# Mutating a minibinder against a DUF3872 domain-containing protein

A tyrosine on a loop marked one end of the binding site on this DUF3872 domain-containing protein. Beside it ran strands bearing leucine, valine and methionine, bordered by arginines and other polar residues. The binder was a helical miniprotein of 79 residues.

Target sequence: MKNLLSLILIWLAMGCQSESLDIRANYRIRLNATLPGTALKAHQRYALPLVLLTDSYYSEYGYKLQFYQQTGLGRLEQGSINEHTPVLQKVAVNLPLGMSSWVYIPEAVGASQVILIAQQERGYTQPDTLRLNFQVEP

Starting binder sequence: SRELDELAAALRGFDPDSDADLARVVRAFFRVFAEVLGGVAPDPAYQRSLASQFTTPEDREFLARFLRPFVAQQERKQQ

A model of the two together, with the target as the first chain:
């Protein structure tokens, strides 16, 4: 573990190539969230607290979230239920470690899937992908 | 803060085979989010869903390994 961290720091310090090292660290990340049920109402705002966990605190890099509406239509906003900071699809935004506040708004009736991807900014940890499946009702 | 102290206490002596210990840790974590970090208070269904995602002792140890330095970091920010 200690020798792995030193190797990682040496590779990052060289800075000659933006390509991530292929050496796997023993630490990982895990994104957790849920919706309040499997049936949501169109255009209603739902709190979606996200929980990002890691088993290592030694990383100097931050984490990013990417949002995809894989099927259906909906929006993600950063902040509490009363905040309206939009998160554009495929555009990475800062994702704090631990719990953070987000809001999901479904917009099209029918079956829907949302994909959330957490990854270390400029890092080499494997991203973690969370898939949320639900129905949207009028 | 009281909420950070309670989370630290729940993690001290945490038994990854104990469902009661897990429930106490998850509850204390949500209280820190709501009262210390200014987040939206999670409802009981969310708390149950999060806890249910940590079914094995290994998963519960993963959660604890995150929360111990997280508490230390939050305590430093309050100084």
């Amino acid at each position: 573990m200690k020798n792995l961290l030193s190797l990682i720091l040496i590779w990052l310090a060289m800075g000659c190539q933006s390509e991530s090292l292929d050496i796997r660290a023993n630490y990982r990340i895990r994104l957790n969230a849920t919706l309040p049920g499997t049936a949501l109402k169109a255009h209603q705002r739902y709190a979606l607290p996200l929980v990002l966990l890691t088993d290592s605190y030694y990383s100097e890099y931050g984490y990013k979230l990417q949002f995809y509406q894989q099927t259906g239509l909906g929006r993600l906003e950063q902040g509490s239920i009363n905040e309206h900071t939009p998160v554009l699809q495929k555009v990475a935004v800062n994702l704090p470690l631990g719990m953070s506040s987000w809001v999901y708004i479904p917009e099209a009736v029918g079956a829907s899937q949302v994909i959330l991807i957490a990854q270390q900014e400029r890092g080499y940890t494997q991203p973690d992908t969370l898939r949320l499946n639900f129905q949207v009702e009028p | 803060s009281r909420e950070l102290d309670e989370l630290a206490a729940a993690l001290r002596g945490f038994d990854p085979d104990s469902d009661a210990d897990l429930a106490r840790v998850v509850r204390a974590f949500f209280r820190v989010f709501a009262e210390v970090l200014g987040g939206v208070a999670p409802d009981p269904a969310y708390q149950r869903s999060l806890a249910s995602q940590f079914t094995t002792p290994e998963d519960r140890e993963f959660l604890a390994r995150f929360l111990r330095p997280f508490v230390a970091q939050q305590e430093r920010k309050q100084q």

All structures and outcomes here were computed, and none was tested by experiment. Each mutant was made from the best design up to that point, called the reference, and compared with it.

## 1. P69T

P69T, in helix 4 of the binder, was predicted to leave binding about the same. Proline rested against the loop tyrosine, target Y57, and threonine did likewise, while a salt bridge from binder R65 to target D55 disappeared. The contact with Y57 apparently did not require proline's ring. The starting design remained the reference.

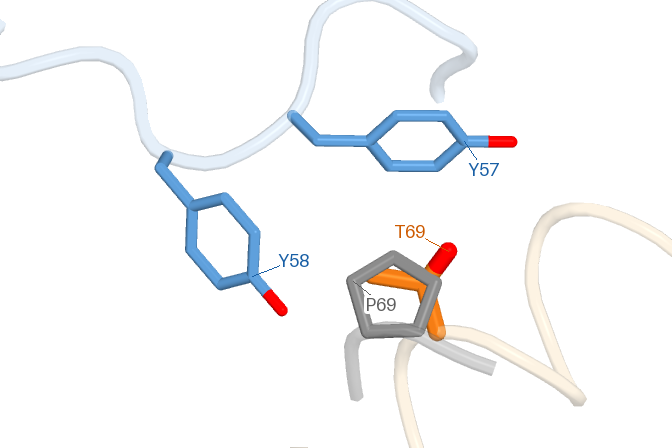
P69T beside target Y57 and Y58, with the old side chain in gray, the new one in orange and target residues in blue. Throughout, dashed lines are the polar contacts of just the one model drawn; the discussion ignores those that don't recur across predictions.

## 2. F70W

F70W was expected to enhance affinity greatly. In helix 4, phenylalanine had only grazed target Y57, and tryptophan made similarly faint contact with target L97 and G98. Elsewhere, binder Y46 gained a contact with target L35, and binder R65 lost its salt bridge to target D55.

The larger ring may have helped seat the helix, but these modest changes do not explain so large an effect. The mutant became the reference.

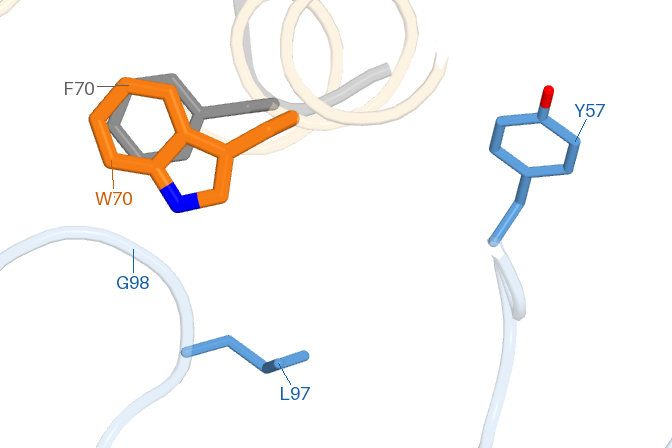
F70W with target Y57, L97 and G98.

## 3. Q73D

Q73D, a turn farther along helix 4, was predicted to strengthen binding. Glutamine had made no lasting contact with the target, whereas aspartate lay against target Y57 and formed a hydrogen bond with it. Binder P69 also reached target Y58, while binder L50 lost touch with target A33.

A carboxylate is a good acceptor for a tyrosine hydroxyl, and engaging Y57 may have contributed, although this comparison could not show which property of aspartate mattered. Q73D was carried forward with F70W.

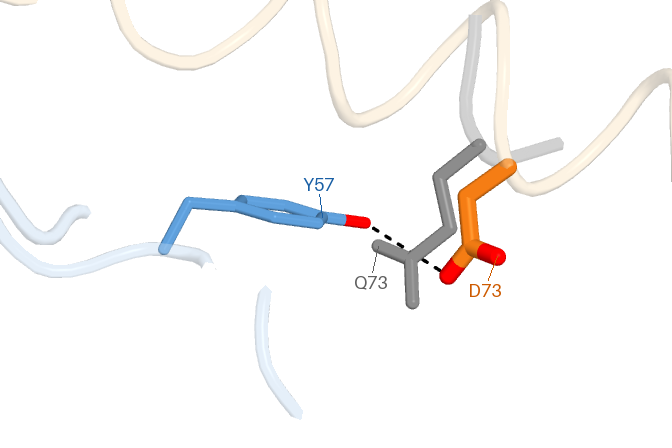
Q73D next to target Y57.

## 4. L63M

The helix 4 mutation L63M was expected to reduce affinity. Both side chains sat against target L53, and binder L50 regained its contact with target A33, so no lost contact accounted for the result. Branched leucine may have fitted this hydrophobic spot better than methionine, which gives up more flexibility when held in place. Leucine was kept.

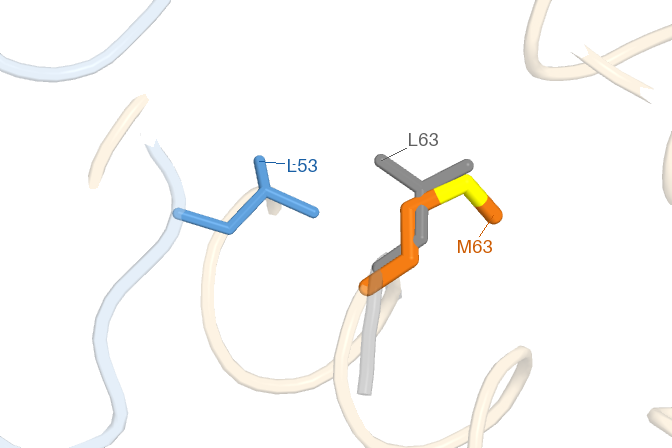
L63M and target L53.

## 5. F62R

F62R was predicted to weaken binding severely. From helix 4, phenylalanine had spread across target R28, R30, L53, T54 and D55. Arginine exchanged that broad packing for a salt bridge with D55 and brought its positive charge close to that of R28. Contacts from binder F54 to target R30 and from binder P69 to target Y58 also vanished.

The new ion pair probably could not repay both the missing aromatic surface and the repulsion. The mutation was dropped.

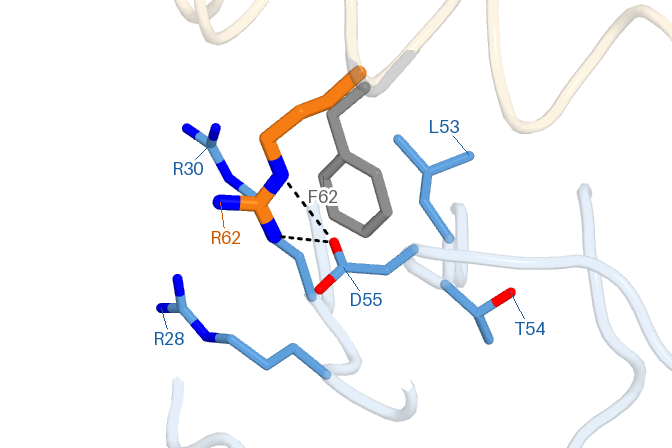
F62R among target R28, R30, L53, T54 and D55.

## 6. D59W

With D59W, affinity was expected to fall sharply. The aspartate in helix 4 had formed a salt bridge with target R30. The mutant could not be placed reliably on the target, so its contacts were unknown. Tryptophan removed a charge and added much bulk at a polar spot, and this mutant alone could not separate the two effects. The reference was unchanged.

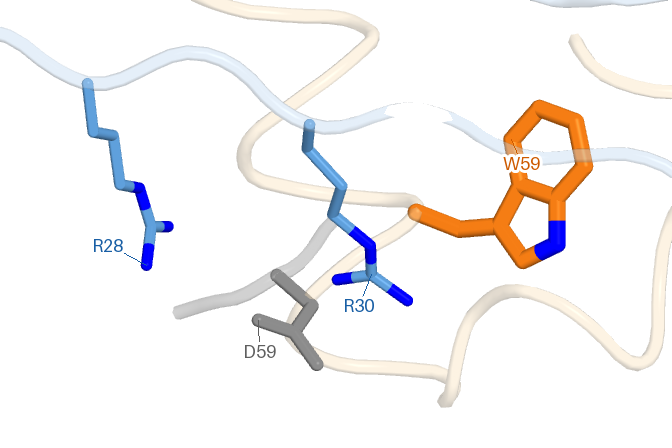
D59W laid onto the earlier design's pose, with target R28 and R30.

## 7. Y46I

Y46I, in binder helix 3, made little difference to predicted affinity. The tyrosine had lain along target T34, L35, P36 and P49 and formed a hydrogen bond to the backbone of target A47. Isoleucine merely brushed T34 and P36.

The contacts do not explain why so much could be given up so cheaply. They serve as a caution that a residue with extensive contacts may still be replaceable. Tyrosine stayed in the reference.

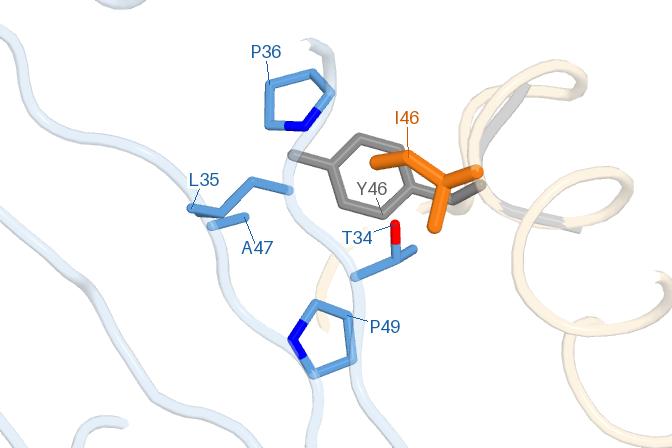
Binder mutation Y46I with target T34, L35, P36, A47 and P49.

## 8. D73S

D73S was predicted to weaken binding. Like aspartate, serine touched target Y57 and formed a hydrogen bond with it. Binder W70 lost contact with target G98, while binder P42 and L50 gained contacts with target P49 and A33, respectively.

A hydrogen bond to Y57 was evidently not enough to match aspartate. The smaller serine may have supported this end of the interface less well, though the contacts gave no clear cause. Aspartate was retained.

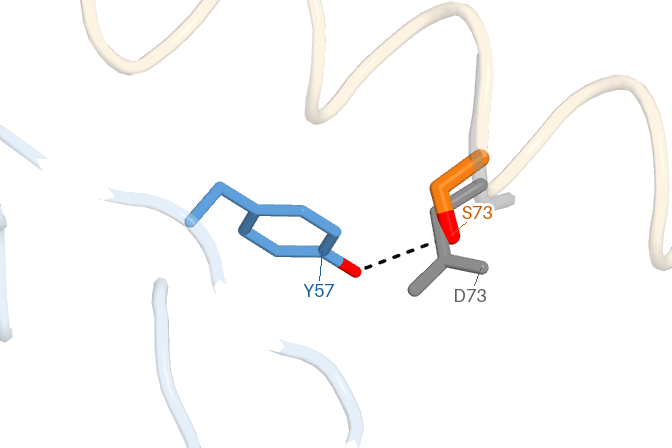
D73S beside target Y57.

## 9. L50Y

L50Y, in helix 3, was expected to reduce affinity. Leucine had nestled against N32 and V51 on the target's strands, and tyrosine met the same residues. However, binder F29 lost its contact with target G98. One possible reading is that the larger, more polar side chain fitted poorly and disturbed the packing of helix 2. The mutation was not kept.

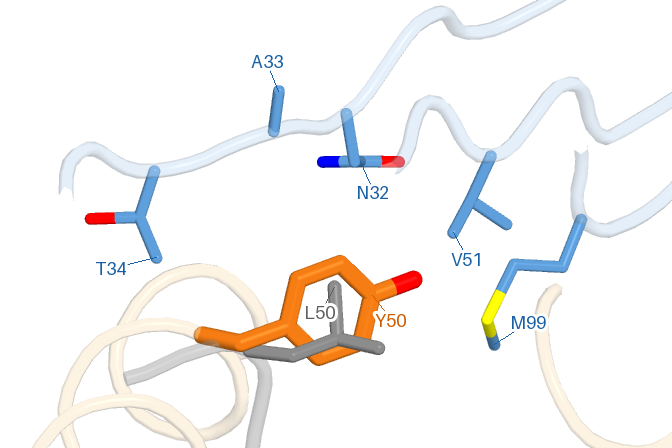
L50Y with target N32, A33, T34, V51 and M99.

## 10. F62Q

A large loss of affinity was predicted for F62Q. No dependable bound arrangement emerged, so there were no new contacts to compare with phenylalanine's packing across target R28, R30 and L53 to D55.

Glutamine is uncharged, yet it fared very poorly, as arginine had. This suggested that the shared problem was removal of the broad hydrophobic ring, and that repulsion was at most part of the trouble with F62R. Phenylalanine stayed.

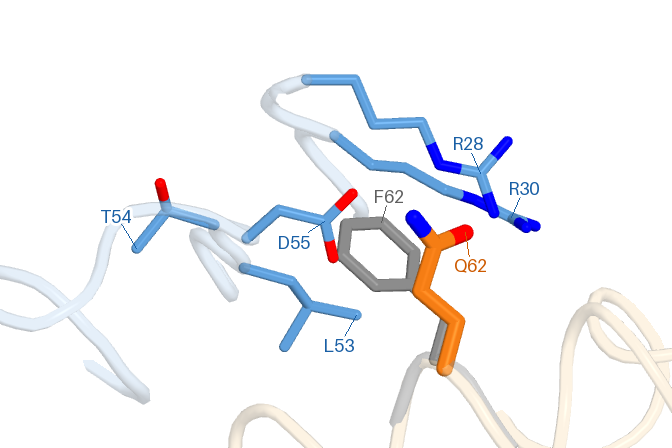
F62Q laid onto the earlier design's pose, with target R28, R30, L53, T54 and D55.

## 11. S49Q

S49Q was expected to leave affinity essentially unchanged. Serine in helix 3 touched target T34, as did glutamine, and binder L50 picked up a contact with target A33. The position seemed to have room for a longer polar side chain, but the extra length found no new partner. The reference kept serine.

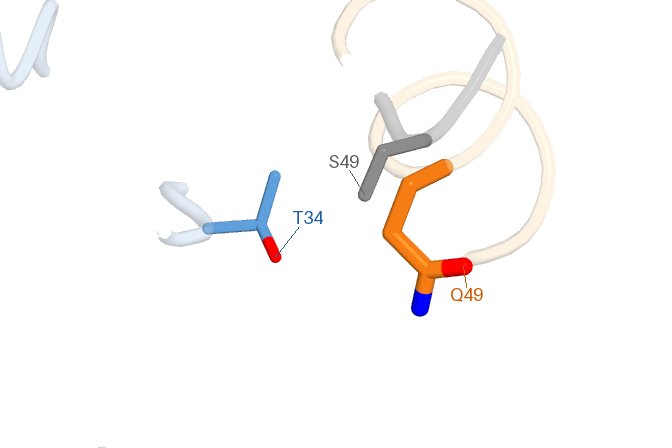
S49Q next to target T34.

## 12. P42Y

P42Y was predicted to strengthen binding. This position lay in the loop between binder helices 2 and 3, and neither proline nor tyrosine made persistent contact with the target. The changes appeared elsewhere: binder L37 settled against target P49 and S101, and binder S49 gained a hydrogen bond to the backbone of target L35. Meanwhile, binder F33 lost contact with target S100 and S101, and binder W70 with target G98.

The benefit was therefore probably indirect. Proline restricts the backbone, and replacing it may have let the flanking helices sit better, although the tyrosine ring could also have contributed within the binder. P42Y joined F70W/Q73D in the reference.

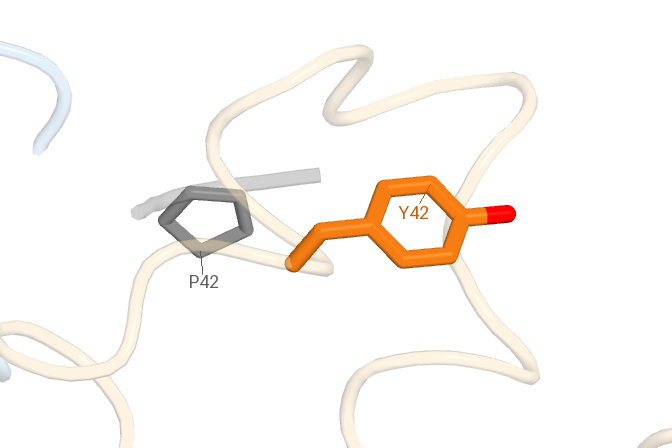
P42Y with the old binder laid onto the new pose and no target residue near enough to be drawn.

## 13. F54Y

Predicted binding held about level with F54Y. From the loop before helix 4, either ring lay against target R30, N32 and L53. The added hydroxyl formed a hydrogen bond to N32, and binder Q53 gained packing against that same residue. A polar group must shed water to bond at an interface, which may have cancelled the gain. The mutation was not carried forward.

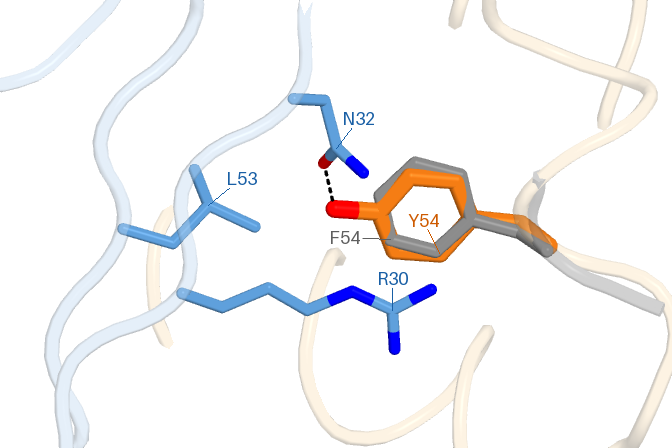
F54Y with target R30, N32 and L53.

## 14. D59Q

D59Q was expected neither to enhance nor to reduce affinity appreciably. The salt bridge to target R30 was lost, and glutamine only just reached that arginine.

This result helped in interpreting D59W. Since the charge seemed dispensable, at least in this reference, tryptophan's large penalty more likely came from its bulk or hydrophobic character. Aspartate remained in place.

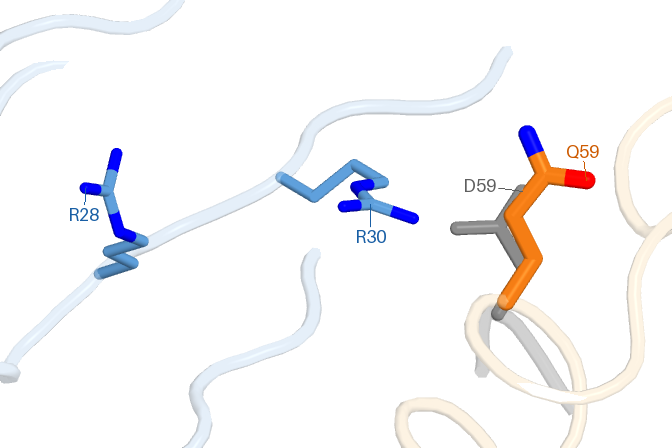
D59Q near target R28 and R30.

## 15. Y46F

Binder mutation Y46F was predicted to bind about as well as the reference. Phenylalanine preserved the ring's contacts with target T34, L35, P36, A47 and P49 but could not form the hydrogen bond to the A47 backbone. Elsewhere, binder F33 reached target G98, binder R65 approached the like-charged target R28, and binder F30 and V40 lost contact with target P49 and A47, respectively.

Together with Y46I, this implied that the hydroxyl contributed little overall. The reference stood.

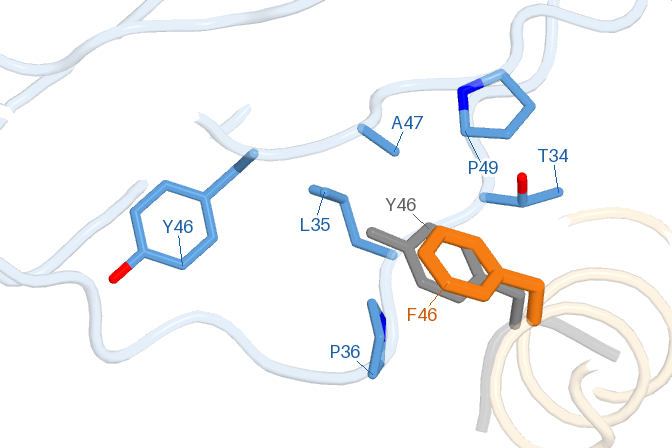
Binder mutation Y46F with target T34, L35, P36, A47, P49 and the target's own Y46.

## 16. F33V

F33V, in helix 2, left the expected affinity much as it was. Phenylalanine had leaned on target M99, and the much smaller valine still reached it. Binder F29, F30 and L37 also contacted that methionine in the reference, which may be why a large ring was unnecessary here. The mutation was not adopted.

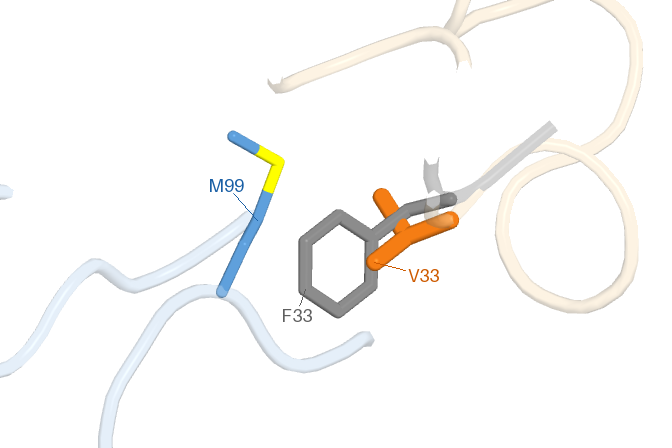
F33V beside target M99.

## 17. D73R

D73R was predicted to have little effect on binding. Arginine lay against target Y57 but lacked aspartate's hydrogen bond to it.

Reversing the charge was thus tolerated, whereas serine, in an earlier reference, had kept the hydrogen bond and fared worse. Neither negative charge nor that bond alone could explain the series. Arginine may have compensated through its larger surface against the ring, but the contacts did not settle the matter. Aspartate was kept.

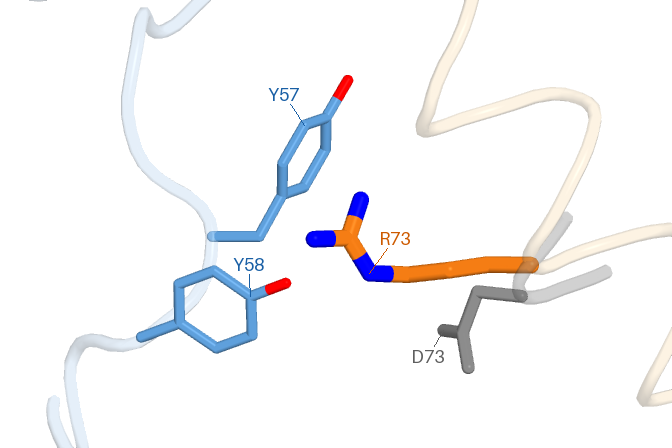
D73R with target Y57 and Y58.

## The resulting design and the target's preferences

The best design was F70W/Q73D/P42Y, which was predicted to bind far more strongly than the start and had a confidently modelled interface.

Final binder sequence: SRELDELAAALRGFDPDSDADLARVVRAFFRVFAEVLGGVAYDPAYQRSLASQFTTPEDREFLARFLRPWVADQERKQQ

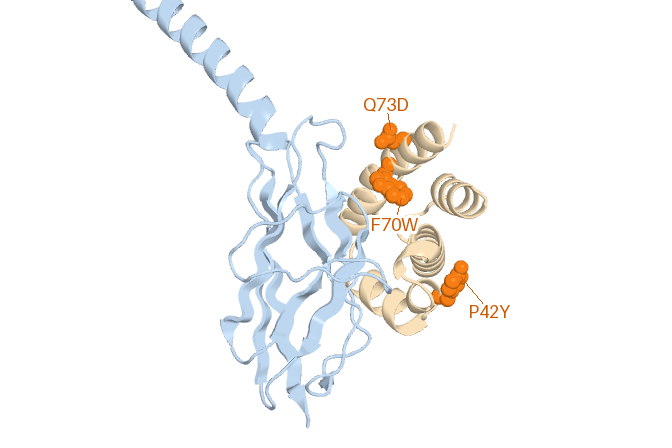
The whole final complex, with the target in pale blue, the binder in pale orange and the side chains that differ from the start as orange spheres.

The predictions favored a well-fitted hydrophobic core over the target's strands. The clearest requirement was phenylalanine at binder position 62, spanning target R28, R30 and L53 to D55. Leucine was preferred to methionine at binder position 63, against target L53, and to tyrosine at position 50, against target V51. Binder F29, F30, L37 and F66 added packing and binder Q53 added hydrogen bonds, but their importance was not tested by mutation.

Near target Y57, the predictions favored tryptophan at binder position 70, which rested on that tyrosine in the final complex. At position 73, aspartate did better than glutamine or serine, and arginine did about as well as aspartate. In the binder loop, tyrosine was preferred to proline at position 42 despite having no steady target contact. Binder positions 33, 46, 49, 54 and 69 tolerated the replacements tried, and position 59 accepted either aspartate or glutamine beside target R30.

The changes most disfavored were a polar or charged residue in place of binder F62 and a bulky tryptophan at position 59. More generally, the predictions favored preserving the shape of the core over adding a hydrogen bond or salt bridge for its own sake.